Client: What is the target, and where is the site?

Consultant: It is a SAM-dependent methyltransferase from Legionella, possibly just one domain of it. The site lies near the C-terminal end of the sequence and combines strands, their adjoining loops and one face of a helix. Every structure and binding outcome here is a computed prediction, with no experimental measurement behind it.

Client: The target sequence is: MNINAEFFEMMYQNNPDPWRFASNAYELNRYEKICDIVRNQRPHYIFEAGCSIGILTEKLAQIAQFVEAIDISHTAATIAQKRCHALANVKIQCDSLSNYVANPNTDLFILSEIGYYFYPEEWENIIKKILISKTSSFHLLASHWLGTSSDHILSADEVHSIICSLNVFQLKRSVRTKDFRLDYWEKNND

The starting design, an 84-residue minibinder, is: MKKKKRKRENARKMFVDFLEDYMNDELAKAIRELLKSGDEEGLEEIEKAFYEAYKKAYPDYAKWLTDEEFKELFMEFVKEIVKN

The predicted pose of the binder on its target:
Amino acid sequence: MNINAEFFEMMYQNNPDPWRFASNAYELNRYEKICDIVRNQRPHYIFEAGCSIGILTEKLAQIAQFVEAIDISHTAATIAQKRCHALANVKIQCDSLSNYVANPNTDLFILSEIGYYFYPEEWENIIKKILISKTSSFHLLASHWLGTSSDHILSADEVHSIICSLNVFQLKRSVRTKDFRLDYWEKNND
Amino acid sequence: MKKKKRKRENARKMFVDFLEDYMNDELAKAIRELLKSGDEEGLEEIEKAFYEAYKKAYPDYAKWLTDEEFKELFMEFVKEIVKN
């Protein structure tokens, strides 16, 4: 049984906004930096992993033609679905990133606040599965908190270093604050 | 060749973005004053501080650039500060 799925489900059942994503200045500022990059790319299809209660998802839906999102917590995914119910261009599912295969038309993958819950080999395999699934060019955006927590297997820098080590991405933008690291990459499949 | 070129390009981009992220108004003002007074030692101290912080934060990128390339990138960035 995946401890991460059970852990996140318990958190959302006890508190529907356990990270206080709707009111947290940290998350809202980070979401704005993500949205600025997304507006400049003007993607057609976004895949968001770890959508939580759908705050960023709703913002992304105002920019992209289609947004597909998952969260491993059924409770979080249900809240996100309710938040986005009026948006015809949003599809939200309860699923594991380890097992999920995004729509092949995805041209932007957003992996936010999720990588440090995986063992290094698992994280690398997730990125490799994305690479195998894509025949067309795409972008990858990863954003992770720089702090430490007892439930984090990897640091934010270790998460991003694994992506870098594959040496298949061109770095287009990097943002670092005292709180988080955000890297934005391009993968050309020509 | 292509893999090595990508690593160097990524490392250069990362360092420039690193400079942009940590360059605040107070530091930019100090750099302008150092340039105006010709204080090369002061500029080198700032460049070294950025270089050491970058190496600590991004060891997997830093190893792809030489000390001379770091100095070059720093001075190119500083020229843009003076223009503004």

How do they meet?

Consultant: Binder helix 1 runs along the target from Asn167 to Arg176. Further on, the binder's loop residue Tyr58 lies against target Arg176 and Arg181, while its Asp60 and Tyr61, in helix 4, meet target Ser161 and Cys164. All the target residues we discuss are numbered above 150, and all lower numbers are the binder's. Each mutant is compared with the incumbent, the best design so far.

Client: What does p.Tyr61Glu do?

Consultant: The modelled interface deteriorates sharply. Tyr61 rests against target Cys164, whereas the glutamate mutant cannot be placed reliably on the target. A charged carboxylate is probably a poor substitute for a broad ring beside that largely nonpolar side chain.

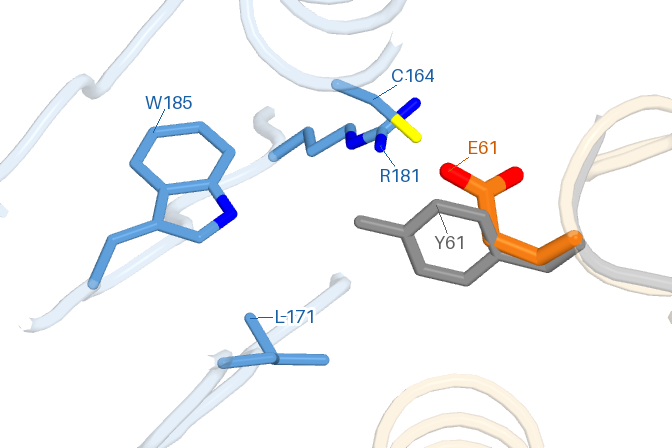
The p.Tyr61Glu mutant overlaid on the incumbent's pose near Cys164, Leu171, Arg181 and Trp185, with the old side chain gray, the new one orange and target residues blue. Each close-up shows one of several predicted models, with close polar atoms joined by dashes; some don't hold up in repeat predictions, and the text doesn't count them.

Client: And p.Ala57Phe + p.Asp60His?

Consultant: That pair is predicted to weaken binding greatly. Ala57, in helix 3, only grazes target Asp157 and Arg176, while Asp60 hydrogen-bonds to Ser161. With both replaced, no dependable binding arrangement emerges, and this mutant alone cannot tell us which swap is responsible.

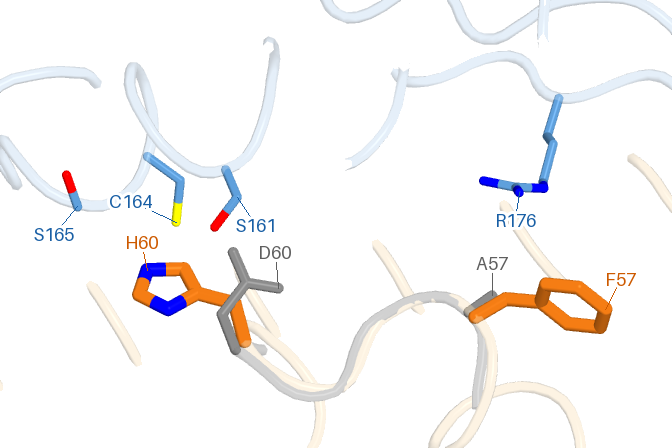
The p.Ala57Phe + p.Asp60His mutant overlaid on the incumbent's pose near Ser161, Cys164, Ser165 and Arg176.

Client: How does p.Tyr22Glu fare?

Consultant: Predicted binding is about the same. Tyr22, in helix 1, skims target Arg176 and Thr177, and glutamate makes no lasting contact, despite the positive charge nearby. Elsewhere, binder Lys3 gains a backbone hydrogen bond with Asn167. The ring seems to contribute little here, and the starting design remains the incumbent.

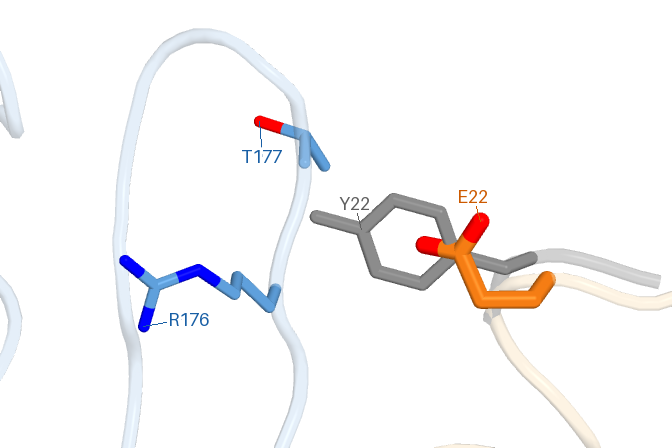
The p.Tyr22Glu swap beside target Arg176 and Thr177.

Client: What about p.Ala57Phe alone?

Consultant: The modelled interface holds level. Phenylalanine lies against target Arg176, which alanine hardly reaches, but binder Tyr58 stops packing against that same arginine. One contact appears to be traded for another, and the swap is not kept.

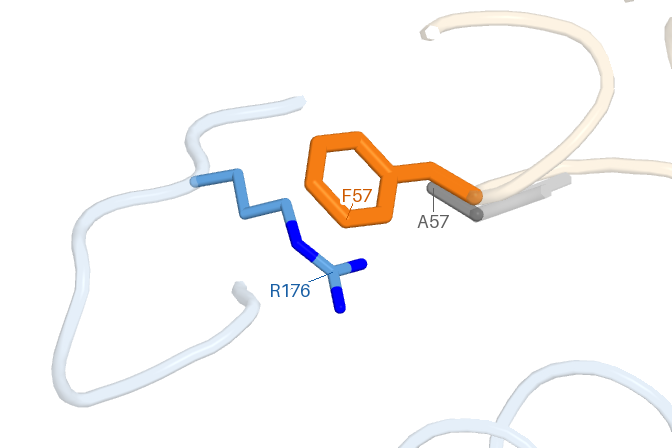
The p.Ala57Phe swap beside target Arg176.

Client: And p.Asp60His alone?

Consultant: It is predicted to weaken binding severely. The aspartate hydrogen-bonds to target Ser161, while histidine leaves the binder's placement uncertain. This swap is therefore enough to account for the earlier pair's result. A compact, negatively charged acceptor presumably suits the serine hydroxyl better than a bulkier, mostly neutral ring.

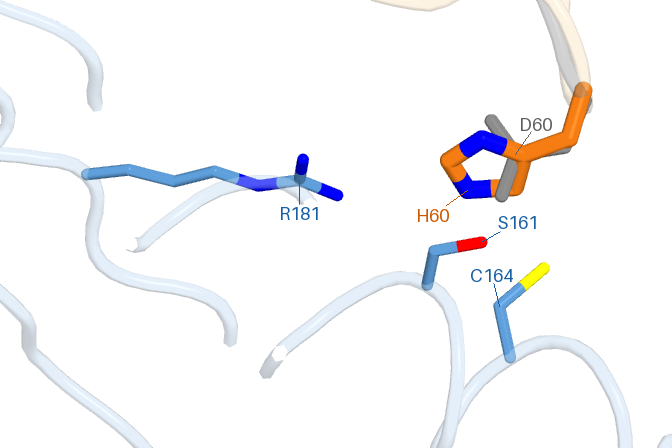
The p.Asp60His mutant overlaid on the incumbent's pose near Ser161, Cys164 and Arg181.

Client: What happens with p.Tyr58Phe?

Consultant: There is a large deterioration in the modelled interface. Tyr58 hydrogen-bonds to target Arg176 and nestles against both it and Arg181; the phenylalanine mutant has no trustworthy pose. Only a hydroxyl is removed, which suggests that this charged patch prefers a ring with a polar tip, though it does not prove that one particular bond is essential.

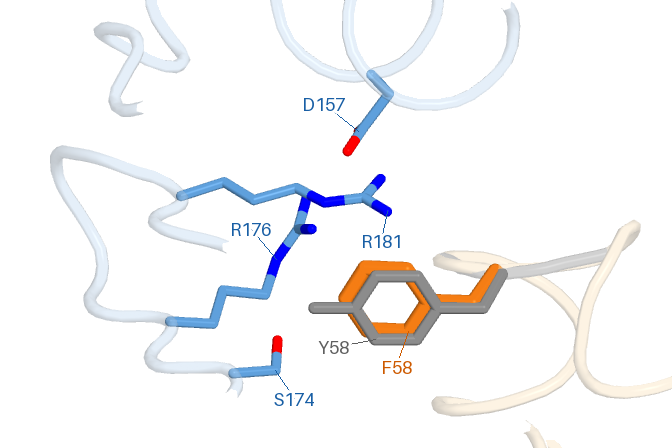
The p.Tyr58Phe mutant overlaid on the incumbent's pose near Asp157, Ser174, Arg176 and Arg181.

Client: What does p.Arg6Ile give?

Consultant: No real change in predicted binding. Arg6, early in helix 1, hydrogen-bonds to the backbone of target Asn167 and lies against Asn167 and Val168. Isoleucine merely brushes Asn167, Phe169 and Gln170, and binder Asp21 loses its packing against Arg176. The arginine's bond looks dispensable, but the incumbent stays.

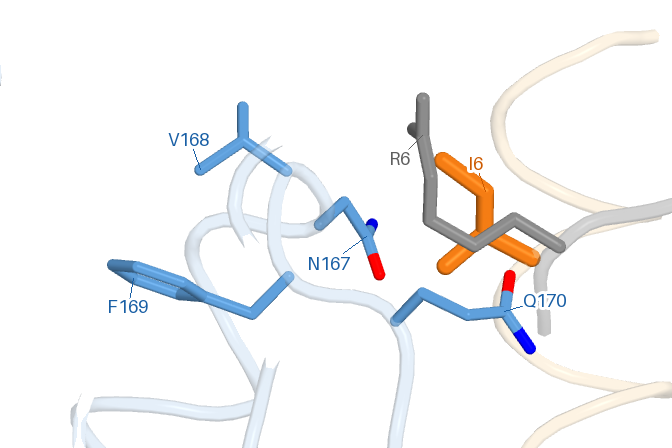
The p.Arg6Ile swap beside target Asn167, Val168, Phe169 and Gln170.

Client: And p.Lys3Ser?

Consultant: The modelled interface is essentially unchanged. Lys3, near the binder's N-terminus, scarcely meets target Asn167, whereas Ser3 forms a backbone hydrogen bond with it. That bond also appears with lysine in the p.Tyr22Glu mutant, so it does not require serine.

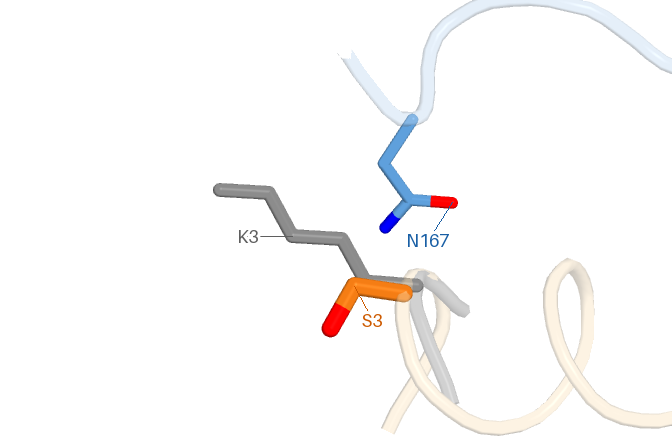
The p.Lys3Ser swap beside target Asn167.

Client: How about p.Tyr22Arg?

Consultant: It is predicted neither to strengthen nor to weaken binding appreciably. In place of tyrosine's glancing contact, arginine hydrogen-bonds to the backbone of target Arg176, but brings two positive charges close together. Binder Asp21 also loses its packing against Arg176, and Tyr58 its hydrogen bond to it. Gains and losses may cancel, and evidently that Tyr58 bond can go without much cost.

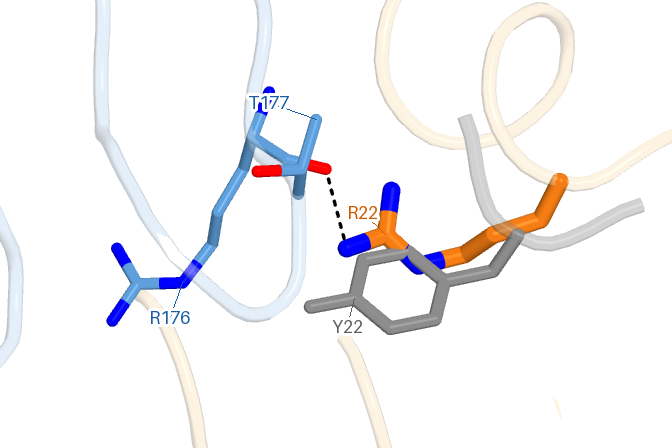
The p.Tyr22Arg swap beside target Arg176 and Thr177.

Client: What comes of p.Tyr61Ser?

Consultant: Predicted binding weakens drastically. Where tyrosine covers target Cys164, serine leaves the binder without a credible position. Since a small neutral residue fares as poorly as glutamate, the likely common cause is loss of the large ring, more than added charge.

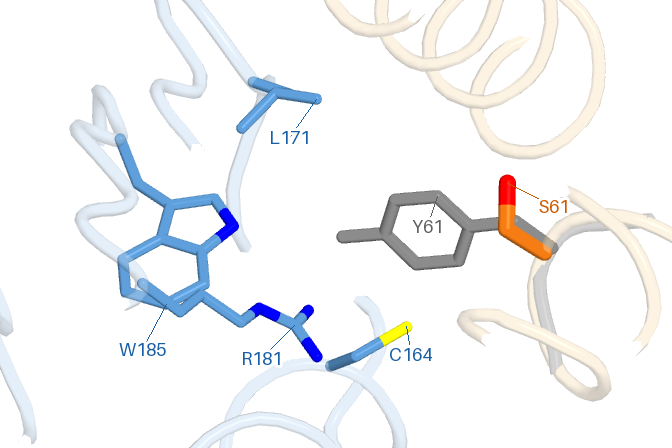
The p.Tyr61Ser mutant overlaid on the incumbent's pose near Cys164, Leu171, Arg181 and Trp185.

Client: What about p.Met14Tyr + p.Asp17Asn?

Consultant: The modelled interface improves, and this becomes the incumbent. Met14, midway along helix 1, touches target Leu171 and Ser174. Tyrosine keeps those contacts, extends to Cys164 and Asp183, and hydrogen-bonds to Arg181 and Asp183. Asn17 does what aspartate does, lying against Ser174 and bonding to its backbone.

Elsewhere, binder Lys3 gains its backbone bond with Asn167, Glu9 bonds to Gln170, and Ala57 settles against Arg176. Asn10 loses its packing against Gln170, and Tyr58 both its packing and its bond with Arg176. Tyrosine plausibly suits a spot with nonpolar walls and charged partners, but the swaps arrive together, so neither earns sole credit.

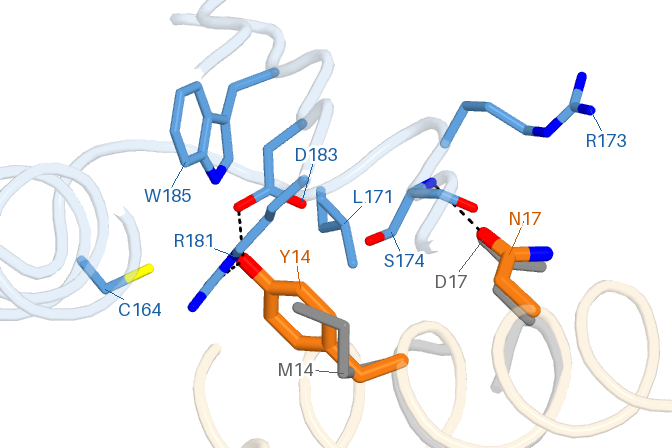
The p.Met14Tyr + p.Asp17Asn swaps among target Cys164, Leu171, Ser174, Arg181, Asp183 and Trp185.

Client: From there, what does p.Tyr14Met + p.Tyr22Asn do?

Consultant: The modelled interface deteriorates badly, and the pose becomes unreliable. The mutant gives up Tyr14, with its bonds to target Arg181 and Asp183, and Tyr22, which lightly touches Arg176, Thr177 and Lys178. Earlier tolerance at position 22 points suspicion at position 14. Yet the starting design manages with methionine, so asparagine at 17 or 22 may share the blame. Both tyrosines stay.

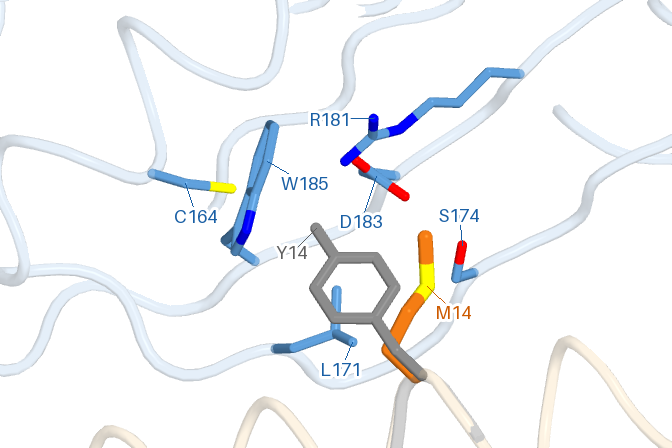
The p.Tyr14Met swap overlaid on the incumbent's pose near Cys164, Leu171, Ser174, Arg181, Asp183 and Trp185.

Client: And p.Lys13Leu?

Consultant: This swap is predicted to strengthen binding and is carried forward. Both side chains lie against target Leu171 and Lys172, so the contacts alone do not explain the gain. Leucine may offer a better nonpolar match to Leu171 and the hydrocarbon stem of Lys172, while removing a positive charge beside that lysine.

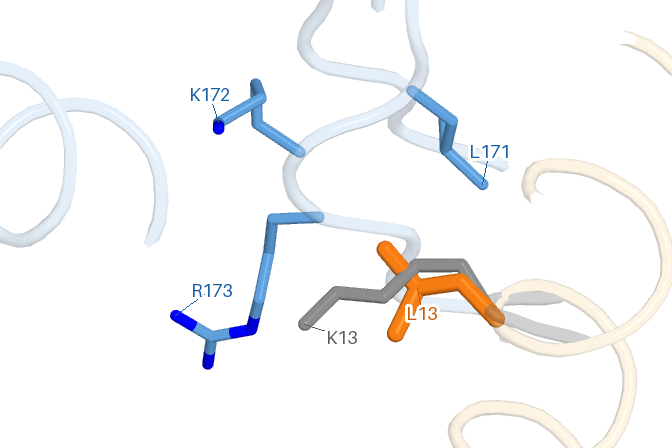
The p.Lys13Leu swap beside target Leu171, Lys172 and Arg173.

Client: What does p.Arg6Ile do on this incumbent?

Consultant: Here the modelled interface improves, so isoleucine is kept. The arginine's hydrogen bond to the target Asn167 backbone disappears, but isoleucine now sits against Asn167 and Val168, where in the starting background it makes only faint contacts. The intervening swaps may seat helix 1 so that a branched nonpolar side chain can reach the valine.

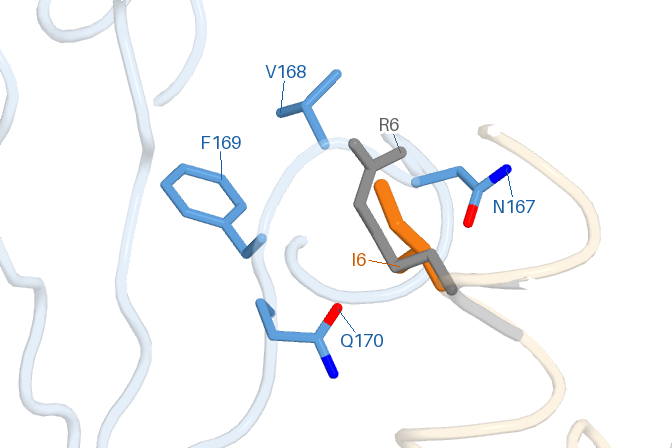
The p.Arg6Ile swap beside target Asn167, Val168, Phe169 and Gln170.

Client: And p.Ala57Phe in this background?

Consultant: Predicted binding stays about where it is, and alanine remains. Ala57 already rests against target Arg176; phenylalanine does likewise, while binder Phe18 loses its contact there. As before, the added ring seems to compete with another for the same arginine.

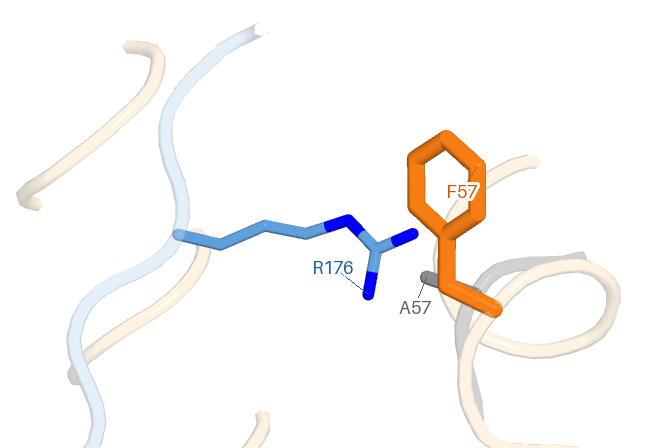
The p.Ala57Phe swap beside target Arg176.

Client: Which design is best overall?

Consultant: The one carrying p.Arg6Ile + p.Lys13Leu + p.Met14Tyr + p.Asp17Asn. Its interface is confidently modelled, and it is predicted to bind far better than the starting design.

Its sequence is: MKKKKIKRENARLYFVNFLEDYMNDELAKAIRELLKSGDEEGLEEIEKAFYEAYKKAYPDYAKWLTDEEFKELFMEFVKEIVKN

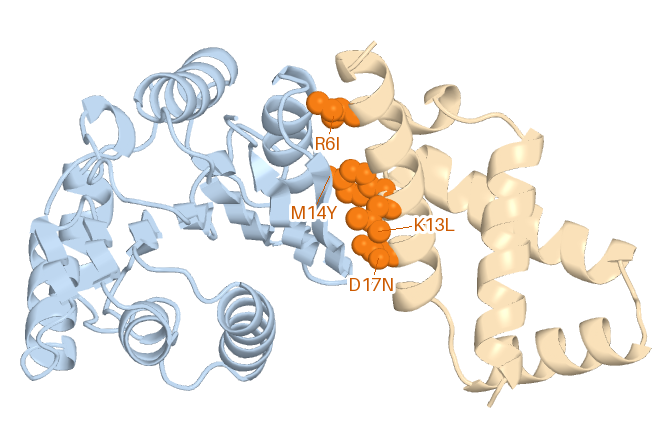
The whole final complex, with the target pale blue, the binder pale orange and side chains that differ from the start shown as orange spheres.

Client: So what does this target want from a binder?

Consultant: The predictions favor a helix laid along the target's strand, with polar side chains bonding to its backbone: binder Asn10 to Phe169 and Leu171, Asn17 to Ser174, and Asp21 to Arg176. Of these, only position 17 is varied, and never alone. They also favor leucine at 13 beside Leu171 and Lys172, and Tyr14, accompanied by Asn17, reaching Arg181 and Asp183. With those in place, isoleucine at 6 suits Val168.

The second contact patch calls for Tyr58 against target Arg181, Asp60 bonding to Ser161, and Tyr61's large ring over Cys164. Avoid phenylalanine at 58, histidine at 60, glutamate or serine at 61, and Met14 paired with Asn22. Serine at 3, either charge at 22 and extra bulk at 57 bring no predicted gain, so an added contact is worth judging together with whatever it displaces.